How does a protein get a grip on a surface that is part grease and part charge? Our site on ClpS, the ATP-dependent Clp protease adapter protein from Actinomycetota, posed that problem. Its helices offered aromatic rings beside charged side chains, its loops mixed hydrophobic and polar groups, and a short stretch of strand lay alongside. A binder had to cover the oily parts while finding partners for the polar ones.

Ours was a nanobody of 125 residues, numbered sequentially along the chain, as was the target. Every structure and outcome here came from a computer model, and none was checked by experiment.

The target sequence: MRKVPMLEEQVETIPAASEFASQIWATVVWNDPINLMDYVQAVFQRHFGFSQARAHELMLQVHLTGRALVSKGPKERMEADVLAMHGYGLRSTLEPVTEVGE

The starting nanobody: QVQLVESGGGSVQAGGSLRLSCVASGDTFSNYAVGWFRQAPGKEREGVAALSWSMGLTYYADSVKGRFTVSLDNAKNTVYLQMNSLKPEDTALYYCAARRPGDPASDPGGGAAYWGQGTQVTVSA

Modelled complex:
Amino acid sequence: MRKVPMLEEQVETIPAASEFASQIWATVVWNDPINLMDYVQAVFQRHFGFSQARAHELMLQVHLTGRALVSKGPKERMEADVLAMHGYGLRSTLEPVTEVGE
Amino acid sequence: QVQLVESGGGSVQAGGSLRLSCVASGDTFSNYAVGWFRQAPGKEREGVAALSWSMGLTYYADSVKGRFTVSLDNAKNTVYLQMNSLKPEDTALYYCAARRPGDPASDPGGGAAYWGQGTQVTVSA
Repeated sequence: MRKVPMLEEQVETIPAASEFASQIWATVVWNDPINLMDYVQAVFQRHFGFSQARAHELMLQVHLTGRALVSKGPKERMEADVLAMHGYGLRSTLEPVTEVGE
Repeated sequence: QVQLVESGGGSVQAGGSLRLSCVASGDTFSNYAVGWFRQAPGKEREGVAALSWSMGLTYYADSVKGRFTVSLDNAKNTVYLQMNSLKPEDTALYYCAARRPGDPASDPGGGAAYWGQGTQVTVSA
């Protein structure tokens, strides 16, 4: 009897957290002295398609706390988002998200 | 290296127009994000308009919307601020500033920023 079973139920055997976590990245935008608050909000609406309210919230987070995570996803997509933010004149970095299931 | 020089300021009466120029040397503007800022005596510097031509975004502060227009002439490597229907409240020293796009290998957080020296705009009642 081959086991297997797990069979196909292995559909529920999600890969170990470490594997899943290593595939999720974030695009971070940082405050800087040249940023216009309303410009930053406009960039978030244009590039990410956020509502006015969500973009405003993220812009306030950048301004008041120094940084905000504005996108999460596969590394290549987050790299593209970081490059786009640089194209808009914003300071932005890529960082891994290590927390899983939250 | 990158230097920004503003020109076109001066004195006009309310209702008048001026066009400011920001000329870059040392690199081309087409990949930069460029902004116009102003500072009146005794006040903090505020943003007026911004242009990210490569990303297709223009932005205007509410106080100047419908009166000011930002544009880029790539052939002259110049960003303009056309200011119409000027008001005494528009009196200020106007600056352009630009940020080069970051290179993930050398500028992982984003590129350097540059400022011009400013050009004075004075609007009489």

At the outset, the nanobody's CDR2 loop lay against the target's helices, its CDR3 loop reached the target's Asp32 and Ser92, and its framework covered the target's Ile34 and Leu36. Each variant was built on the best design so far and compared with it.

## Met55 to Val

We begin in the binder's CDR2, with Met55 to Val. The methionine rested on the target's Ala84, Gly87 and Tyr88, and its backbone hydrogen-bonded to Arg46. Predicted binding after this mutation was worse than that of the starting design. No reliable pose emerged, so we can only guess that short, branched valine lacked methionine's reach.

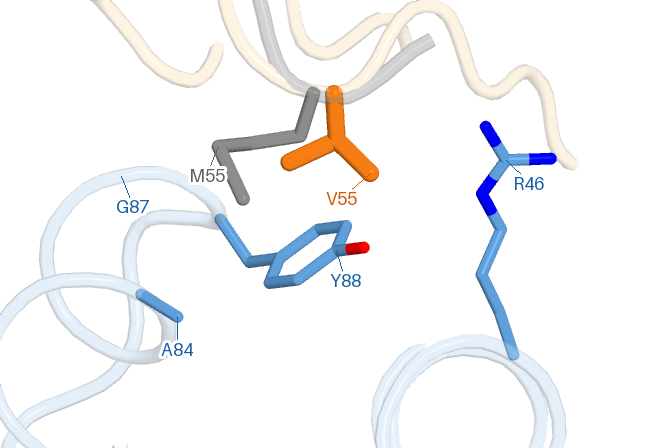
Met55 to Val, overlaid on the earlier pose near Arg46, Ala84, Gly87 and Tyr88, with the old side chain gray, the new one orange and target residues blue. Dashes in these pictures mark polar contacts in a single prediction; the text follows the consensus of the predictions, so the two can differ.

## Gly110 to Tyr

In CDR3, Gly110 to Tyr put a ring on a residue that only grazed the target's His86 and Ser92. The variant brought a predicted loss of affinity. The model could not place it with confidence, leaving no contacts to explain why.

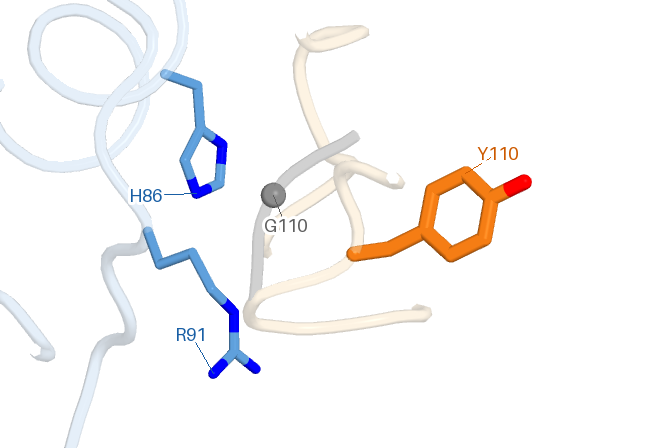
Gly110 to Tyr, with the target's His86 and Arg91.

## Leu57 to Phe

Back in CDR2, Leu57 to Phe changed a side chain lying against the target's Tyr39, Ala42, Val43, Arg46 and Tyr88. In this variant, the modelled interaction was greatly strengthened, and it became the best design so far.

Phenylalanine kept all those partners except Val43. A flat ring probably suited a patch lined by two tyrosines and an arginine better than branched leucine did. Elsewhere, the binder's Gly110 gained a backbone hydrogen bond to His86, while its Tyr59 lost one to Asp38.

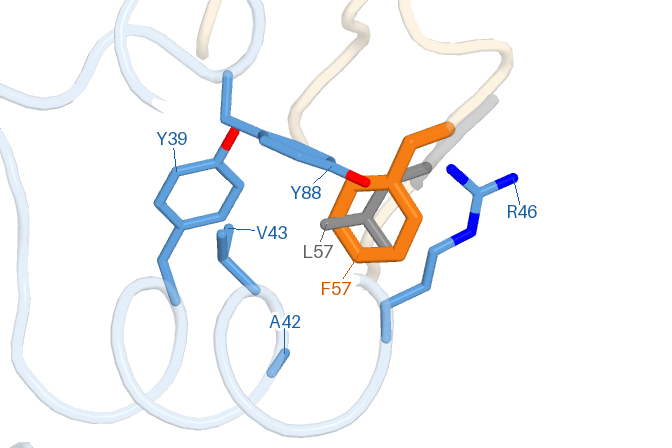
Leu57 to Phe, among the target's Tyr39, Ala42, Val43, Arg46 and Tyr88.

## Ser54 to Arg, Gly110 to Tyr

With Phe57 in place came Ser54 to Arg and Gly110 to Tyr. The serine skimmed the target's Gly87, and the glycine had its new bond to His86. Binding was predicted to be far worse than for the best design so far.

Arg54 found no stable partner. Tyr110 hydrogen-bonded to His86 and the Ser92 backbone, but neighbouring Gly109 lost its bond to His86. The ring may have disturbed the loop, though the arginine could share the blame.

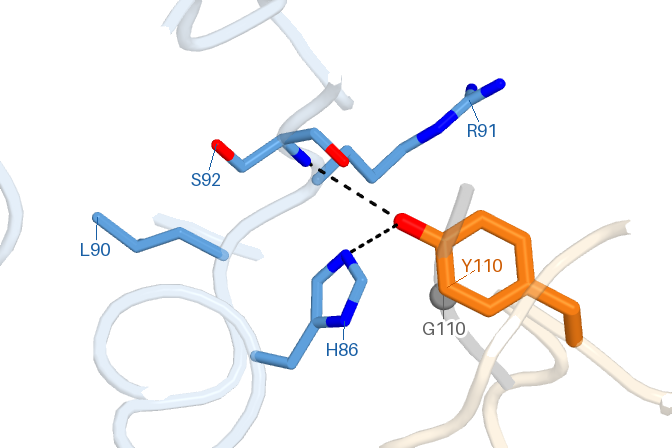
Gly110 to Tyr near the target's His86, Leu90, Arg91 and Ser92, with the old binder overlaid on the new pose.

## Arg99 to Tyr

Arg99 to Tyr altered a CDR3 residue that formed a salt bridge with the target's Asp32, hydrogen-bonded to the Gly89 backbone and lay against the similarly charged Arg91. The result was a large predicted loss of affinity.

Tyrosine nestled against Asp32, Pro33, Ile34 and Arg91, but both polar links were gone. Apparently, packing and relief from a nearby positive charge could not pay for leaving Asp32 without its partner.

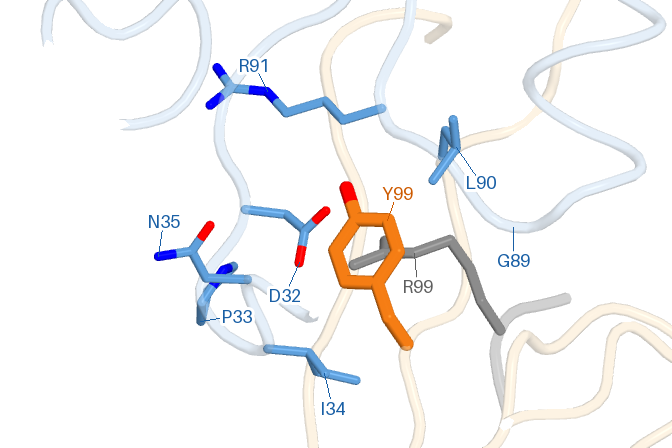
Arg99 to Tyr, beside the target's Asp32, Pro33, Ile34, Gly89 and Arg91.

## Pro101 to Thr

Pro101 to Thr changed a CDR3 residue with no lasting hold on the target. The computed interaction was weakened. Threonine reached the target's His86 and Gly87, but the binder's Gly109 lost its bond to His86. Proline restricts a backbone, so it may have helped shape the loop without needing contacts of its own.

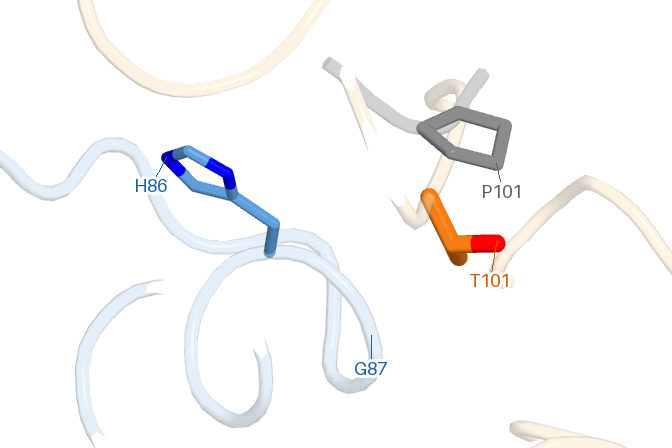
Pro101 to Thr, with the target's His86 and Gly87.

## Phe57 to Met, Arg99 to Glu

Phe57 to Met replaced the ring on the target's helical patch, and Arg99 to Glu reversed the charge facing Asp32. Predicted binding fell far below that of the best design so far, and no trustworthy pose was found. Glutamate would be expected to repel Asp32, and methionine lacks a flat face, but their costs could not be separated.

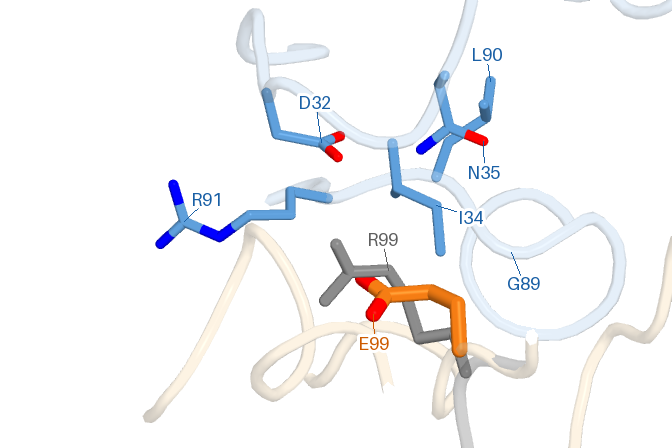
Arg99 to Glu, overlaid on the earlier pose near the target's Asp32, Ile34, Gly89 and Arg91.

## Ala97 to Ile, Gly109 to Arg

Ala97 to Ile and Gly109 to Arg enlarged two CDR3 residues. The alanine touched the target's Ile34, and the glycine's backbone bonded to His86 and to the backbone of Ser92. Predicted affinity came out about even, and the mutations were not kept.

Ile97 still met Ile34. Arg109 preserved the Ser92 bond and lay against Trp30, Arg91 and Thr93. The added packing may have been offset by Arg91's like charge and the loss of backbone bonds to His86 from positions 109 and 110.

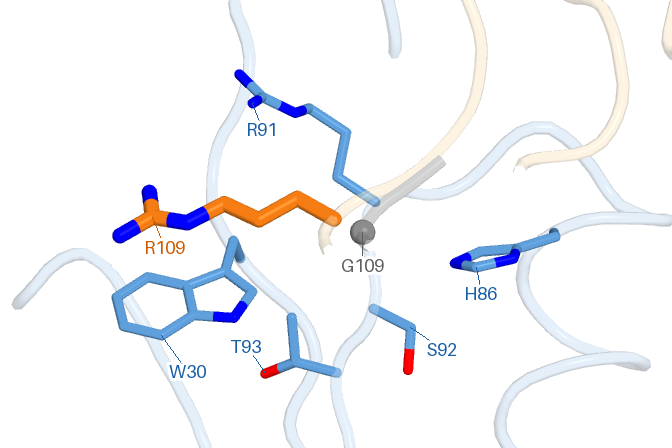
Gly109 to Arg, near the target's Trp30, His86, Arg91, Ser92 and Thr93.

## Ala50 to Arg, Tyr59 to Trp

Ala50 to Arg and Tyr59 to Trp enlarged two CDR2 residues. Both touched the target's Tyr39, and the tyrosine also covered Asp38 and Ala42. The modelled interaction was strengthened, and both mutations joined Phe57 in the best design so far.

Arg50 stayed on Tyr39 and added hydrogen bonds to Asn35 and the Ile34 backbone, while Trp59 covered Asp38 and Tyr39. Arginine's long stem and polar tip seemed well suited to crossing a ring and reaching the loop beyond, but neither mutation was tried alone.

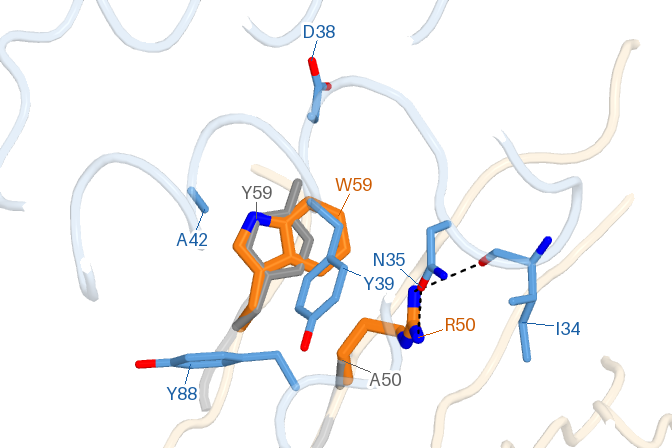
Ala50 to Arg and Tyr59 to Trp, around the target's Ile34, Asn35, Asp38 and Tyr39.

## Ser52 to His

Ser52 to His changed a small CDR2 residue that hydrogen-bonded to the backbone of the target's Gly87. Binding was predicted to be much worse than for the best design so far.

Histidine bonded to the backbones of both Gly87 and Tyr88. Yet the binder's Gly56 lost its bond to Arg46, and Gly109 let go of His86 and Ser92. The larger side chain probably pushed the rest of the binder out of alignment.

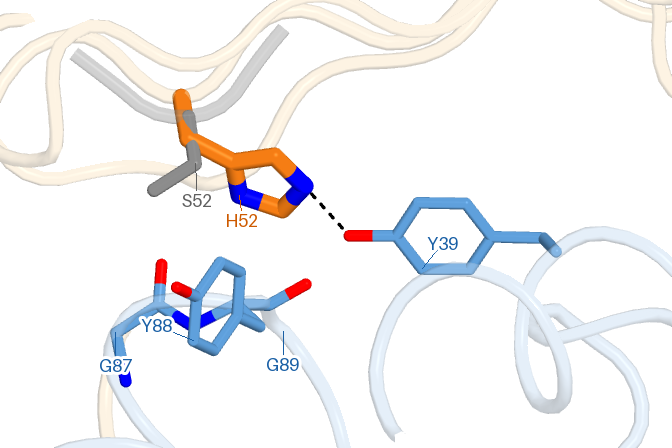
Ser52 to His, with the target's Tyr39, Gly87, Tyr88 and Gly89.

## Ser54 to Arg, Gly102 to Trp

Ser54 to Arg in CDR2 came with Gly102 to Trp in CDR3. The old residues merely brushed the target's Gly87 and His86, respectively. The pair brought a steep predicted loss of affinity.

Arg54 bonded to the Leu83 backbone, and Trp102 spread over Arg91, Ser92 and Thr93. Meanwhile, the binder's Gly109 lost its bonds to His86 and Ser92. Tryptophan may have displaced it, although arginine's share remained unknown.

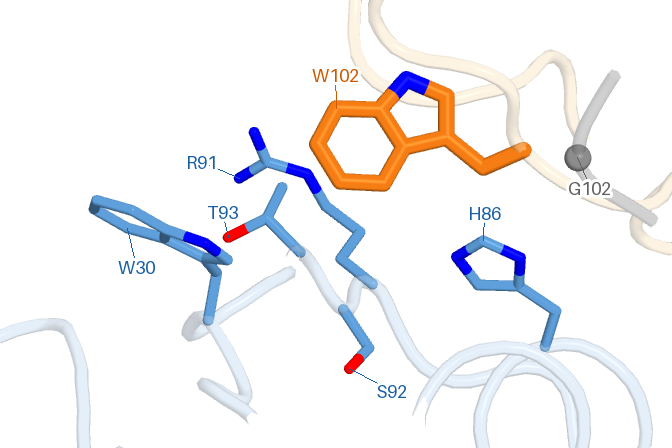
Gly102 to Trp, near the target's Trp30, His86, Arg91, Ser92 and Thr93.

## Met55 to Glu, Phe57 to Leu

Met55 to Glu and Phe57 to Leu changed two CDR2 residues that shared the target's Tyr88 and between them covered Tyr39, Ala42, Arg46, Ala84 and Gly87. The computed interaction was greatly weakened.

Each new side chain packed only against Tyr88, and Glu55 kept the backbone bond to Arg46 without forming a salt bridge. Leucine had already fared worse than phenylalanine, and a charge on this largely nonpolar patch may have added to the cost.

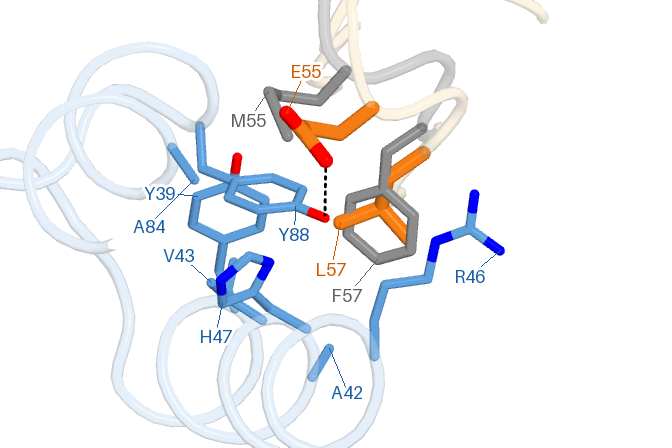
Met55 to Glu and Phe57 to Leu, near the target's Tyr39, Arg46, Ala84 and Tyr88.

## Pro108 to Arg, Gly109 to Pro

Pro108 to Arg and Gly109 to Pro rewrote adjacent CDR3 positions. The proline had only slight contact with the target's His86 and Ser92, whereas the glycine hydrogen-bonded to both. Predicted binding was poorer than that of the best design so far.

Neither new residue held on to the target, and the binder's Arg50 and Ala97 lost their contacts with Ile34. Proline has no backbone NH and little flexibility, which could explain the missing bonds at position 109.

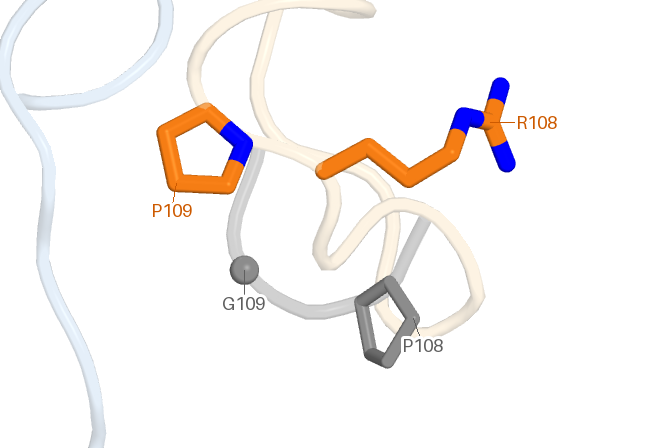
Pro108 to Arg and Gly109 to Pro, with the old binder overlaid on the new pose and no target residue close enough to draw.

## Gly110 to Leu

Gly110 to Leu changed a residue whose backbone by now bonded to the target's His86 and Arg91. The model predicted a loss of affinity. Leucine made no lasting contact, and the binder's Phe37 slipped off Leu36 as Ala97 left Ile34. Perhaps the loop needed a bend or a close approach that glycine allowed.

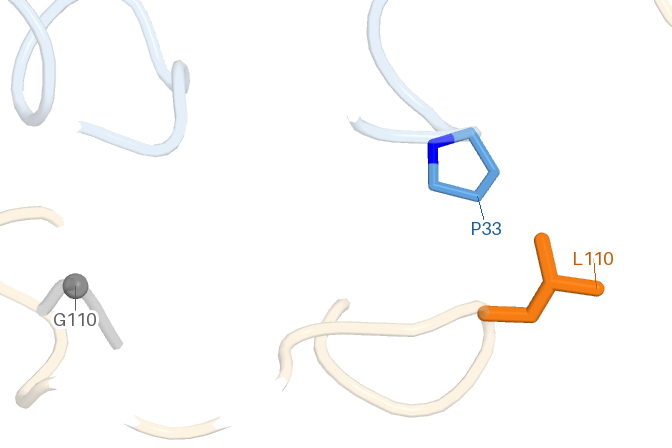
Gly110 to Leu near the target's Pro33, with the old binder overlaid on the new pose.

## Arg99 to Lys, Gly110 to Phe

Arg99 to Lys changed the partner of the target's Asp32, and Gly110 to Phe changed the residue bonded to His86 and Arg91. In this variant, the modelled interaction was weakened.

Lysine kept the salt bridge and the bond to Gly89. Phe110 only skirted the target, and the binder's Gly109 lost its link to Ser92. That made position 110 the likelier cause, though lysine was never tried alone.

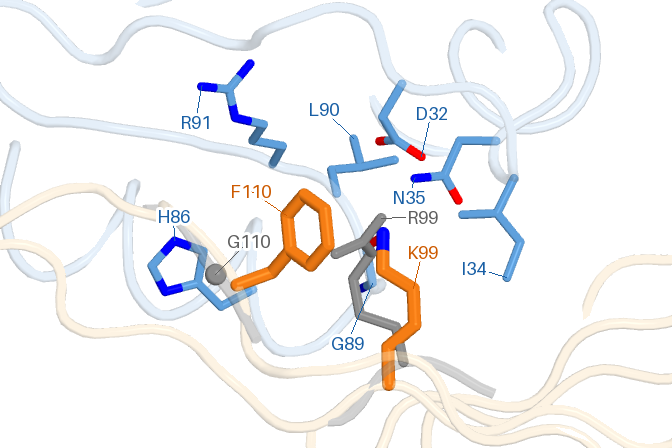
Arg99 to Lys and Gly110 to Phe, near the target's Asp32, His86, Gly89 and Arg91.

## Phe57 to Asn, Gly109 to Pro

Phe57 to Asn changed the ring beside the target's Tyr39 and Tyr88, while Gly109 to Pro changed the backbone bonded to His86 and Ser92. Binding was predicted to be far worse than for the best design so far. The model settled on no dependable pose, plausibly because aromatic packing and backbone bonding were removed together.

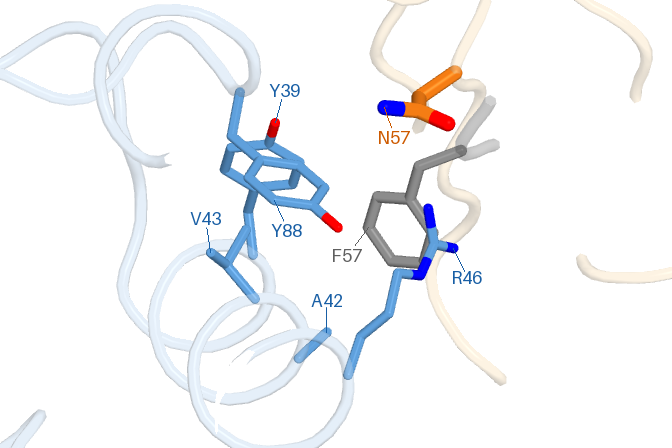
Phe57 to Asn, with the target's Tyr39, Ala42, Val43, Arg46 and Tyr88.

## Ser52 to Pro

Ser52 to Pro returned to the serine bonded to the target's Gly87 backbone. The variant showed a large predicted drop in affinity. Proline made no stable contact, the pose shifted, and the binder's Met55 and Gly56 both lost their bonds to Arg46. Taken with the histidine result, this suggested that a small hydrogen-bond donor helped seat CDR2.

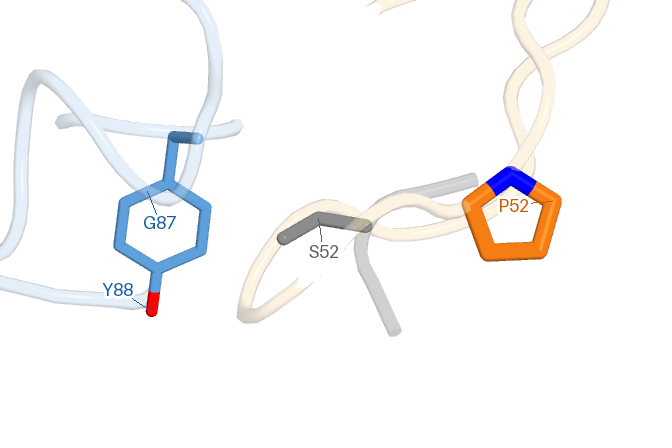
Ser52 to Pro, beside the target's Gly87 and Tyr88.

## Ala33 to Leu, Phe57 to Trp

Ala33 to Leu enlarged a CDR1 residue in light contact with the target's Gly87, Tyr88 and Gly89, and Phe57 to Trp enlarged the ring on the helical patch. The computed interaction was weakened.

Leu33 packed against Tyr39, Tyr88 and Gly89, and Trp57 added Val43 to phenylalanine's partners. However, both CDR2 backbone bonds to Arg46 disappeared. Extra bulk at either position may have propped the loop away.

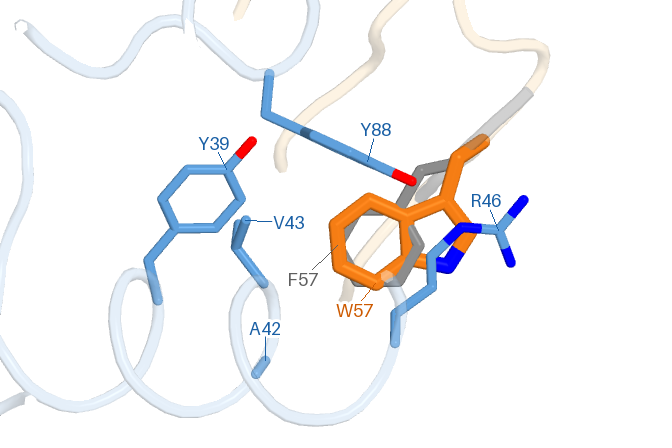
Phe57 to Trp, among the target's Tyr39, Ala42, Val43, Arg46 and Tyr88.

## Gly110 to Ala

Gly110 to Ala added just a methyl group to the residue bonded to the target's His86 and Arg91. Predicted binding was worse than that of the best design so far. Alanine had no steady contact, and the binder's Gly109 lost both its hydrogen bonds. With side chains large and small all faring worse, this position seemed to need glycine itself.

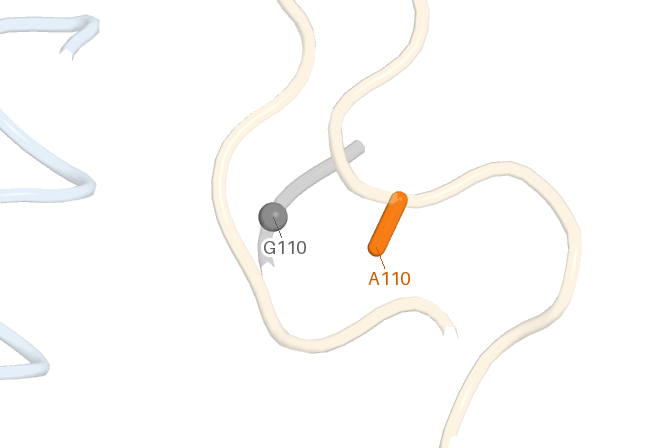
Gly110 to Ala, with the old binder overlaid on the new pose and no target residue near enough to show.

## The design and its target

The best design overall carried Leu57 to Phe, Ala50 to Arg and Tyr59 to Trp, all in CDR2. Its interface was modelled with confidence, and it was predicted to bind far better than the starting nanobody.

Its sequence: QVQLVESGGGSVQAGGSLRLSCVASGDTFSNYAVGWFRQAPGKEREGVARLSWSMGFTWYADSVKGRFTVSLDNAKNTVYLQMNSLKPEDTALYYCAARRPGDPASDPGGGAAYWGQGTQVTVSA

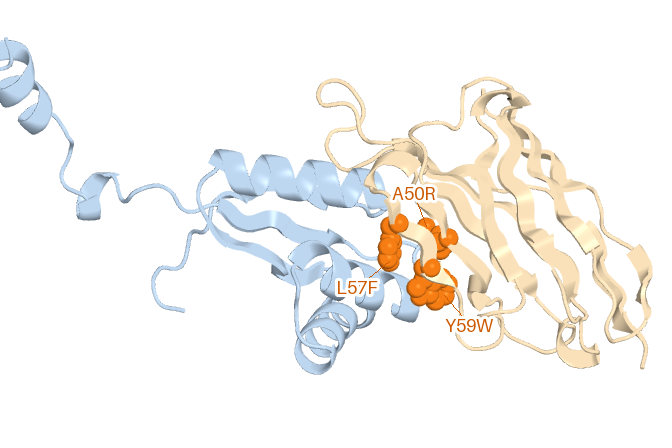
The whole final complex, with the target pale blue, the binder pale orange and side chains that differ from the start as orange spheres.

So what did this target want? On its helices, the predictions favored phenylalanine at binder position 57, against Tyr39, Ala42, Arg46 and Tyr88, with flexible, nonpolar Met55 alongside. They favored Arg50 and Trp59 as a pair around Tyr39, with the arginine reaching Asn35 and the Ile34 backbone. The target's Asp32 called for a positive partner at position 99, and its Ile34 stayed covered by the binder's Phe37, Ala97 and Trp115.

The predictions also favored small residues where backbones came close: Ser52 against the target's Gly87, glycine at 110, and a backbone at 109 able to bond to Ser92. They argued against proline at 52 or 109, removing Pro101, and giving up the positive charge at 99. Above all, they argued against bulk that won new contacts at the cost of the backbone hydrogen bonds to the target's Arg46, His86 and Ser92.